Tuning a nanobody against the Ras-GEF domain of mouse Rap guanine nucleotide exchange factor-like 1

Target domain: EPEDVANHLTAFHWELFRCVHELEFVDYVFHGERGRRETANLELLLQRCSEVTHWVATEVLLCEAPGKRVQLLKKFIKIAAICKQNQDLLSFYAVVMGLDNAAVSRLRLTWEKLPGKFKNLFRKFEGLTDPCRNHKSYREVISKMKPPLIPFVPLILKDLTFLHEGSKTLVDGLVNIEKLHSVAEKVRTIRKYRSRPLCLDMEASPHHLQTKAYVRQFQVIDNQNHLFELSYKLEAN

Starting nanobody (VHH): QLQLVESGGGLVQAGGSMRLSCAASRNISNDAMGWHRQAPGKQRELVAKIGSRSTEYADSVKGRFTISRDNTKNTVYLQMNSLKVEDTAVYYCAAEDLFGVETYWGQGTQVTVSS

This is the structural model for those sequences.
Amino acid sequence: EPEDVANHLTAFHWELFRCVHELEFVDYVFHGERGRRETANLELLLQRCSEVTHWVATEVLLCEAPGKRVQLLKKFIKIAAICKQNQDLLSFYAVVMGLDNAAVSRLRLTWEKLPGKFKNLFRKFEGLTDPCRNHKSYREVISKMKPPLIPFVPLILKDLTFLHEGSKTLVDGLVNIEKLHSVAEKVRTIRKYRSRPLCLDMEASPHHLQTKAYVRQFQVIDNQNHLFELSYKLEAN
Amino acid sequence: QLQLVESGGGLVQAGGSMRLSCAASRNISNDAMGWHRQAPGKQRELVAKIGSRSTEYADSVKGRFTISRDNTKNTVYLQMNSLKVEDTAVYYCAAEDLFGVETYWGQGTQVTVSS
């Protein structure tokens, strides 16, 4: 049920995203400040993104039957596509990056059995997550989207870090208005992304409660050497 | 938590070649790795970046420098050919974590190109 899983991922990640206070983004970048504010909700969201990525890799690598493993790849590609349709770029990115994990991508025999339709779709998704040219493909896609949406939050943090390190907050003891304006524009963009409610019909699925519990309780292997050990057992070459 | 150690720098004549190495303390197969350089009095600039699927080069080094990696050795290389005096700088190895939120830096290695 790729649609059911994707919608529950989006619903959960939307709630996490809404819980992140705007100032957490600023405080995260200005870390080390005396009396610093808590960034716990933002850190939880970032931890969740890592969990999704490693969940995808873990599930593929624990699937010992080759035919089932190919079907699992198809399911994850469908999940990514539906997350993108939901305008949930955080989940989309996390799933694609899980399939791109070196331990997964090296499974040549498994990937070769994937139908060409899914191979082509995945290549398109990899293009959207390509970091080249300052994430040009991603930035073009998100610039055309209307709220509500869940952005790829790590890139927002990278942009804010670049702004912070590229200019002084105080110039000759005075507030740097240009830097503050740039930071405020980023915060305003985040506010825009979540300015409208995100509504998904998850109760139409016969297993919605089971799926809701499942996506909240992923068991993941996040040690890359362990992931490689599993990978080599599946395909030695 | 990631340590990066550069090696291979030194003095070379203009037109010459040099290969830099960067050893990582953990598996870097999923990391975006890169080389940056900083000439005296200038800002640090990207030289080359290698991800899982792609490479990127600064215009000033395109066609002369090649970035590569050996994931079995957790090592990244920068092959520098047709070196110019303006390539003189401290070269730093960099790694970005899985989502690019954190960047880790090596201590740098000096490359000096004499005319």
């Amino acid at each position: 049920e790729p649609e059911d899983v994707a919608n529950h991922l989006t619903a959960f990640h939307w709630e996490l995203f809404r819980c992140v206070h705007e100032l957490e983004f600023v405080d995260y970048v200005f870390h080390g400040e005396r009396g610093r504010r808590e960034t716990a909700n933002l850190e939880l969201l970032l931890q969740r993104c890592s969990e999704v990525t490693h969940w995808v890799a873990t599930e593929v690598l624990l699937c010992e039957a080759p035919g089932k493993r190919v079907q699992l790849l198809k399911k994850f590609i469908k999940i990514a596509a539906i997350c993108k349709q939901n305008q949930d770029l955080l989940s989309f990115y996390a799933v694609v990056m899980g399939l791109d994990n070196a331990a997964v991508s090296r499974l040549r025999l498994t990937w070769e059995k994937l139908p060409g339709k899914f191979k082509n779709l995945f290549r398109k998704f990899e293009g959207l997550t390509d970091p080249c040219r300052n994430h040009k493909s991603y930035r073009e896609v998100i610039s055309k989207m209307k709220p509500p949406l869940i952005p790829f939050v790590p890139l927002i943090l990278k942009d804010l870090t670049f702004l912070h390190e590229g200019s002084k907050t105080l110039v000759d003891g005075l507030v740097n208005i240009e830097k503050l304006h740039s930071v405020a524009e980023k915060v305003r963009t985040i506010r825009k992304y979540r300015s409208r409610p995100l509504c998904l019909d998850m109760e139409a699925s016969p297993h919605h409660l089971q799926t809701k519990a499942y996506v909240r309780q992923f068991q993941v292997i996040d040690n890359q050497n362990h992931l490689f050990e599993l990978s080599y057992k599946l395909e030695a070459n | 938590q990631l340590q990066l150690v550069e090696s291979g720098g030194g003095l070379v004549q203009a037109g010459g070649s040099m290969r830099l190495s960067c050893a990582a303390s953990r598996n870097i197969s999923n990391d975006a790795m890169g080389w940056h350089r900083q000439a005296p009095g200038k800002q640090r600039e990207l030289v080359a970046k290698i991800g899982s699927r792609s490479t990127e080069y600064a215009d000033s080094v395109k066609g002369r420098f090649t970035i590569s990696r050996d994931n079995t050795k957790n090592t990244v290389y920068l092959q520098m050919n047709s070196l110019k005096v303006e390539d003189t700088a401290v070269y730093y190895c960099a790694a970005e974590d899985l989502f690019g939120v954190e960047t880790y830096w090596g201590q740098g290695t000096q490359v000096t190109v004499s005319s």

The site was a mostly helical surface with several loop residues. Numbering runs sequentially along each chain rather than following an antibody scheme. The binder's CDR1 lay against target N101, A102, Q224 and F228, while R53 in CDR2 reached the acidic target residues D100 and E126. In CDR3, binder E96 paired with target K158, and binder L98, F99 and V101 covered a largely nonpolar patch that included target Y28, C49, M97, P154 and L157.

Every structure and binding outcome described here came from computation, with no experimental measurements behind it. Each trial was made on, and compared with, the best design up to that point, called the parent sequence.

1. R53->V replaced a CDR2 arginine that formed a salt bridge with target D100 and met target E126 through packing and a backbone hydrogen bond. Predicted affinity held about level, so the parent sequence stayed. The valine rested against target E126 and D130 in a shifted pose, and binder S29 found hydrogen bonds to the backbone of target D100 and A102. That rearrangement may have offset the lost salt bridge.

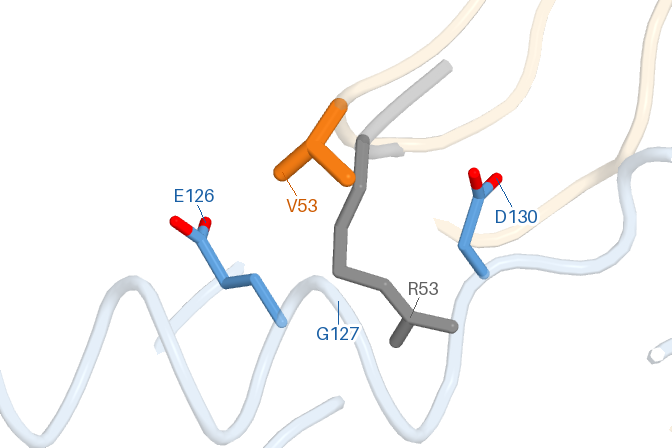
R53->V near target E126, G127 and D130, with the old binder laid onto the new pose, the old side chain gray, the new one orange and target residues blue. Here and below, any dashes link polar atoms that lie close in one sampled model; the text counts only contacts that most of the models share.

2. R53->A cut the same arginine, with its links to target D100 and E126, back to a methyl group. Predicted affinity again hardly moved, and R53 was retained. The alanine touched target D130, the pose shifted, and binder S29 took over the contact with target N101 from binder N30. The binder apparently could compensate for losing this arginine by settling differently.

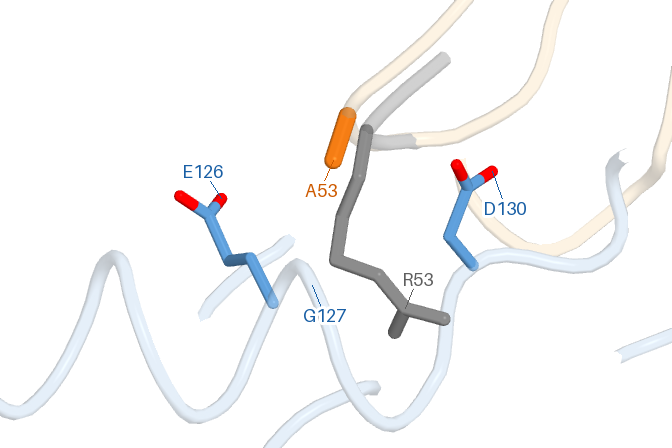
R53->A near target E126, G127 and D130, with the old binder overlaid on the new pose.

3. F99->L exchanged a CDR3 ring that lay against target C49, S50, M97, F152 and P154. Predicted affinity rose slightly, and the change entered the parent sequence. Leucine touched target L46, C49 and P154, while binder L98 lost its contact with target M97. A smaller, branched hydrophobic group may have fitted this patch more comfortably, even though it reached less of it.

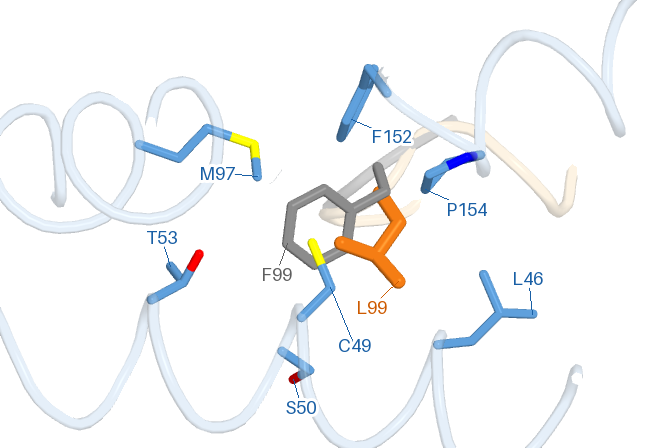
F99->L among target L46, C49, S50, M97, F152 and P154.

4. S52->R lengthened a CDR2 serine that had no consistent contact with the target. The result was a slight rise in predicted affinity, and R52 was carried forward. It lay against target D100, formed a salt bridge with it and hydrogen-bonded to the backbone of target T129. Bringing a positive charge to an acidic surface plausibly explained the gain.

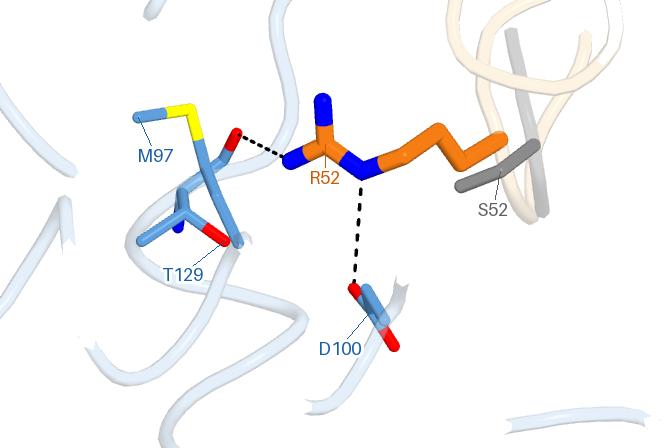
S52->R beside target M97, D100 and T129.

5. R52->A removed the side chain that now reached target D100 and T129. Predicted affinity fell slightly, so the arginine stayed. Alanine made no lasting contact, and although binder R53 picked up hydrogen bonds to target T129, it lost a salt bridge to target E126. This was consistent with a modest contribution from R52 in this parent sequence.

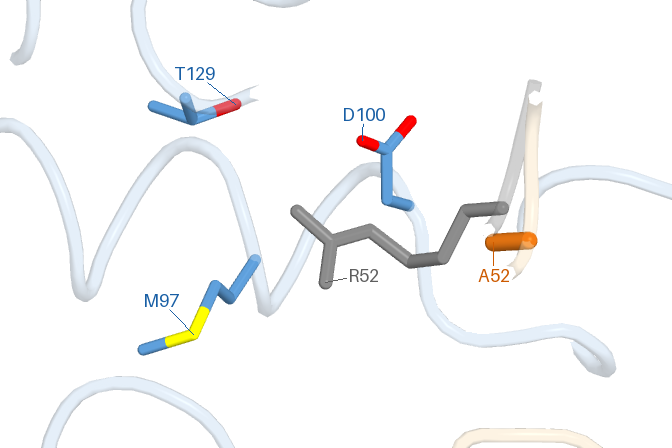
R52->A beside target M97, D100 and T129.

6. E56->Q neutralized a CDR2 glutamate that sat against target C132 and R133 and hydrogen-bonded to the latter's backbone. Predicted affinity fell, and the change was dropped. Glutamine kept those same contacts, so they did not explain the difference. One likely cause was the loss of longer-range attraction to the positive target R133.

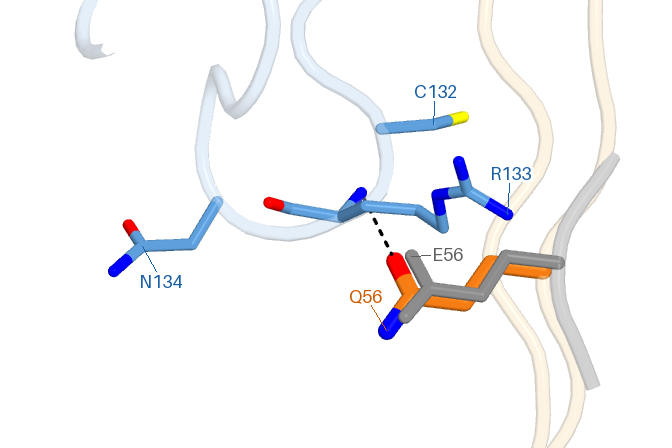
E56->Q next to target C132, R133 and N134.

7. R52->N put a shorter, neutral amide in place of the arginine bound to target D100 and T129. A slight fall in predicted affinity left the parent sequence as it was. Asparagine hydrogen-bonded to the backbone of target D100 but could not form a salt bridge, and binder S54 and E56 lost bonds to target D130 and R133. Polarity alone seemed an incomplete substitute for arginine's reach and charge.

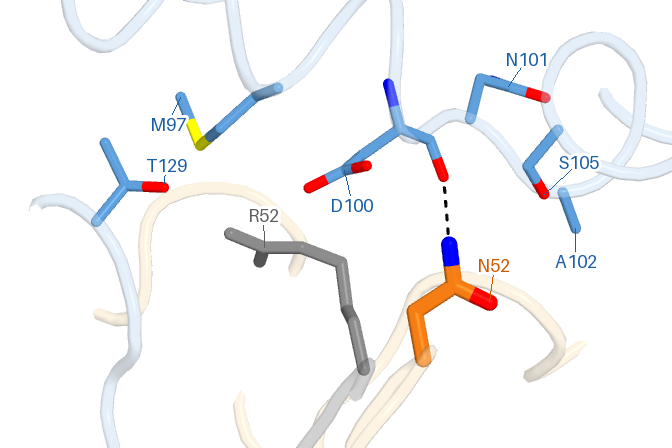
R52->N with target D100, N101, A102, S105 and T129.

8. L99->Q introduced an amide where leucine touched target L46, C49 and P154. Predicted affinity fell, and leucine was kept. Glutamine hydrogen-bonded to the backbone of target L46 and met target C49, S50 and P154, but neighboring binder L98 and V101 each lost some packing. Taking a polar group out of water for this greasy patch probably cost more than the bond repaid.

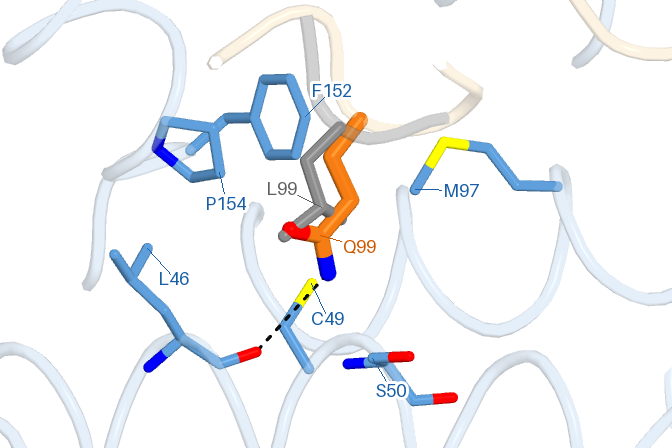
L99->Q among target L46, C49, S50 and P154.

9. S54->F placed an aromatic ring where a CDR2 serine hydrogen-bonded to target D130. With predicted affinity essentially unchanged, the parent sequence kept its serine. The ring lay against target D130 and C132, so added packing may have roughly balanced the missing hydrogen bond.

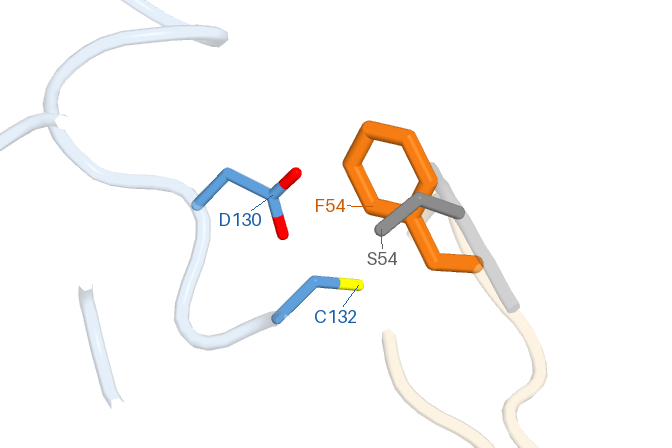
S54->F beside target D130 and C132.

10. S29->A and G51->S were made together. In CDR1, S29 had rested on target F228, while G51 in CDR2 had only grazed target C132. Predicted affinity rose, and both changes joined the parent sequence. A29 still touched target F228, whereas S51 gained a hydrogen bond to target D130 and contact with target P131. Binder K49 also met target C132. A closer fit to this target loop was a plausible cause, but neither change was tested alone.

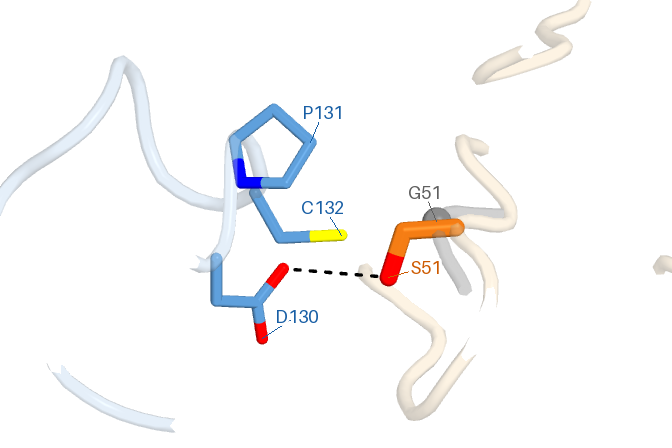
G51->S against target D130, P131 and C132.

11. E56->D shortened the acidic side chain lying against target C132 and R133. Predicted affinity stayed about the same, and E56 remained. Aspartate preserved the packing and the hydrogen bond to the backbone of target R133. Set beside the glutamine result, this suggested that negative charge mattered more here than length.

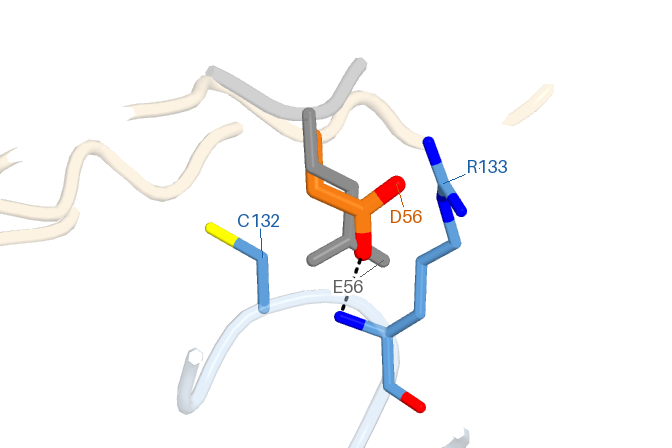
E56->D next to target C132 and R133.

12. T55->Y enlarged a CDR2 threonine that only brushed target C132. Predicted affinity fell, and the change was discarded. Tyrosine made just glancing contact with target C132 and R133, while binder R52 traded contacts with target D100, A102 and S105 for bonds to target T129. The ring may have disturbed CDR2 while adding little of its own.

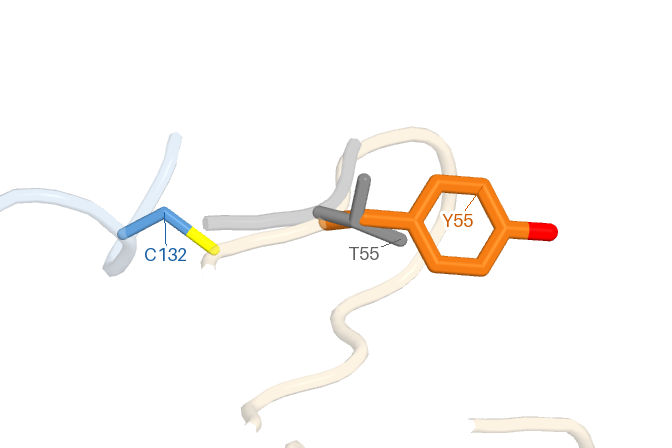
T55->Y near target C132.

13. S51->G and R52->S returned two CDR2 positions to their starting residues. S51 had engaged target D130 and P131. In this parent sequence, R52 had touched target A102 and hydrogen-bonded to target S105 and the backbone of target D100. Predicted affinity fell sharply, and neither change was kept. Both replacements lacked stable contacts, and binder K49, S54 and E56 also lost contacts with target D130 or C132. The grip on that loop seemed to loosen broadly, though this trial could not apportion the loss between the changes.

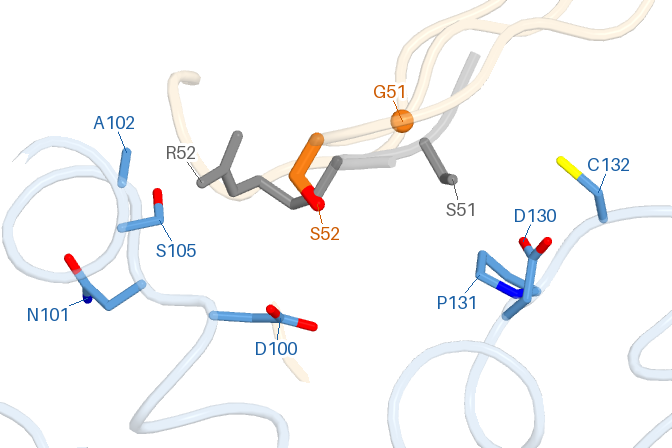
S51->G and R52->S with target D100, A102, S105, D130, P131 and C132.

14. E96->W replaced the CDR3 glutamate that formed a salt bridge with target K158. A fall in predicted affinity followed, so E96 stayed. Tryptophan scarcely reached the lysine, and binder L98 exchanged target T53 for target M97 and P131. Losing the charge pair was the likeliest cause, especially with the positive binder K49 near target K158, although the added bulk could also have contributed.

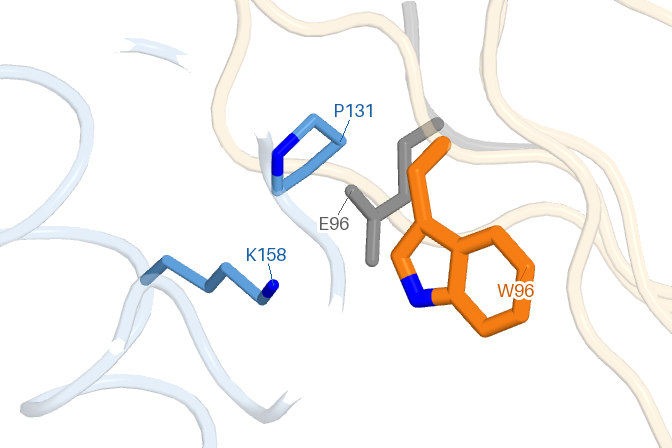
E96->W near target P131 and K158.

15. R52->A was tried again, now with A29 and S51 present and the arginine contacting target D100, A102 and S105. This time predicted affinity was little changed, and the parent sequence stood. Alanine again found no steady partner, so the arginine's value appeared to depend on its surroundings. This also pointed toward S51 as the more important loss in trial 13, though that trial had used serine at position 52.

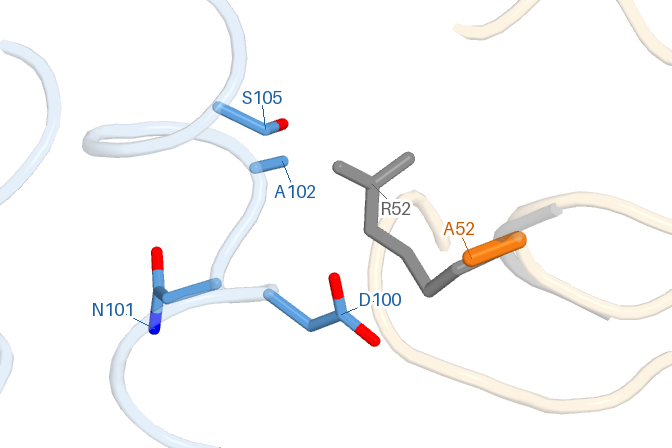
R52->A beside target D100, N101, A102 and S105.

16. L99->F restored the original ring where leucine contacted target L46, C49 and P154. Predicted affinity fell, leaving leucine in place. Phenylalanine spread over target C49, S50, T53, M97, F152 and P154, but binder L98 lost target T53 and binder V101 lost target Y28. The ring may have crowded its neighbors. As in trial 3, touching more residues did not bring stronger predicted binding.

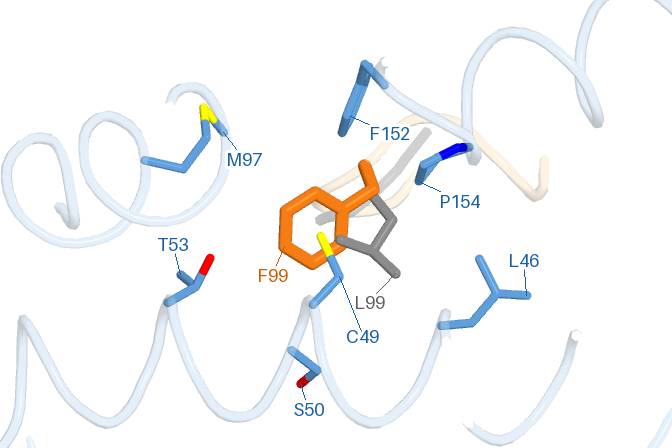
L99->F among target L46, C49, S50, T53, M97, F152 and P154.

17. N30->S shortened a CDR1 asparagine that lay against target N101 and hydrogen-bonded to target Q224 and the backbone of target A102. Predicted affinity fell steeply, and N30 was retained. The variant could not be placed reliably on the target, so its contacts were unknown. The amide probably acted as an anchor between two target segments that serine was too short to span.

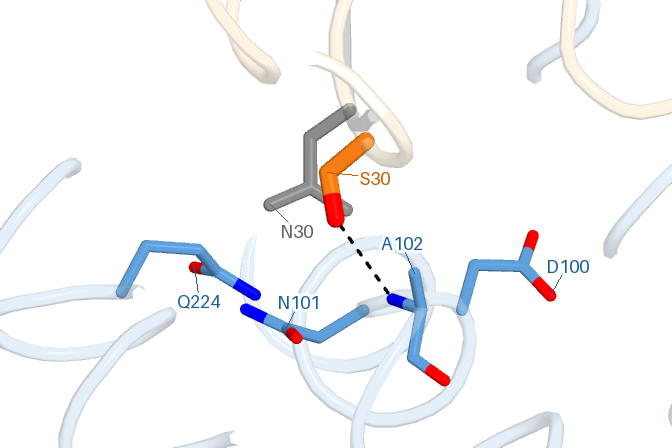
N30->S with target D100, N101, A102 and Q224.

18. E102->R reversed the charge of a CDR3 residue that made only marginal contact with target Y28. Predicted affinity rose, and the change was adopted. The arginine had no persistent target partner, so direct contacts did not explain the gain. Longer-range electrostatics or an effect on CDR3's shape remained possible.

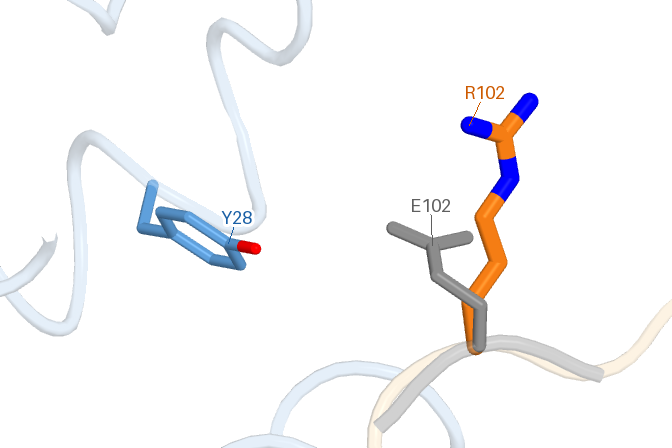
E102->R near target Y28.

The best design overall came from trial 18 and carried S29->A, G51->S, S52->R, F99->L and E102->R. Its predicted affinity was far above that of the starting nanobody, and its interface was modelled with confidence.

Final nanobody: QLQLVESGGGLVQAGGSMRLSCAASRNIANDAMGWHRQAPGKQRELVAKISRRSTEYADSVKGRFTISRDNTKNTVYLQMNSLKVEDTAVYYCAAEDLLGVRTYWGQGTQVTVSS

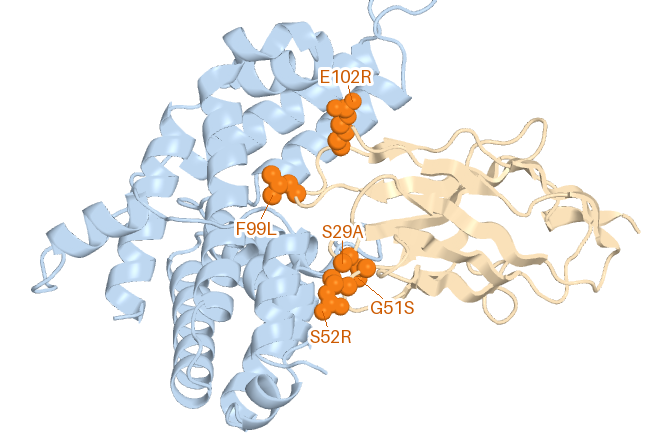
The whole final complex, with the target pale blue, the binder pale orange and side chains that differ from the start as orange spheres.

The predictions favored a binder that held this target with all three CDRs. In CDR1, they favored asparagine at position 30, linking target Q224 to the backbone of target A102, with binder N27 and A29 resting on target Q224 and F228.

In CDR2, they favored a close polar fit to the target loop from D130 to R133. That meant a negative side chain, glutamate or aspartate, at binder position 56, and probably serine at 51, although the evidence for it came from paired changes. Binder positions 53 and 54 tolerated the replacements tried, and arginine at 52 offered a small benefit that faded once A29 and S51 were present.

In CDR3, they favored glutamate at 96 opposite target K158 and a medium-sized aliphatic side chain, leucine, at 99 against target L46, C49 and P154. Binder V101 extended that nonpolar contact but was never varied. Arginine was preferred over glutamate at binder position 102, for reasons that remained unclear.

The predictions argued against shortening binder N30 to serine, reverting S51 and R52 together, neutralizing E56, replacing E96 with tryptophan, putting a bulky tyrosine at 55, or using either a polar amide or a phenyl ring at 99.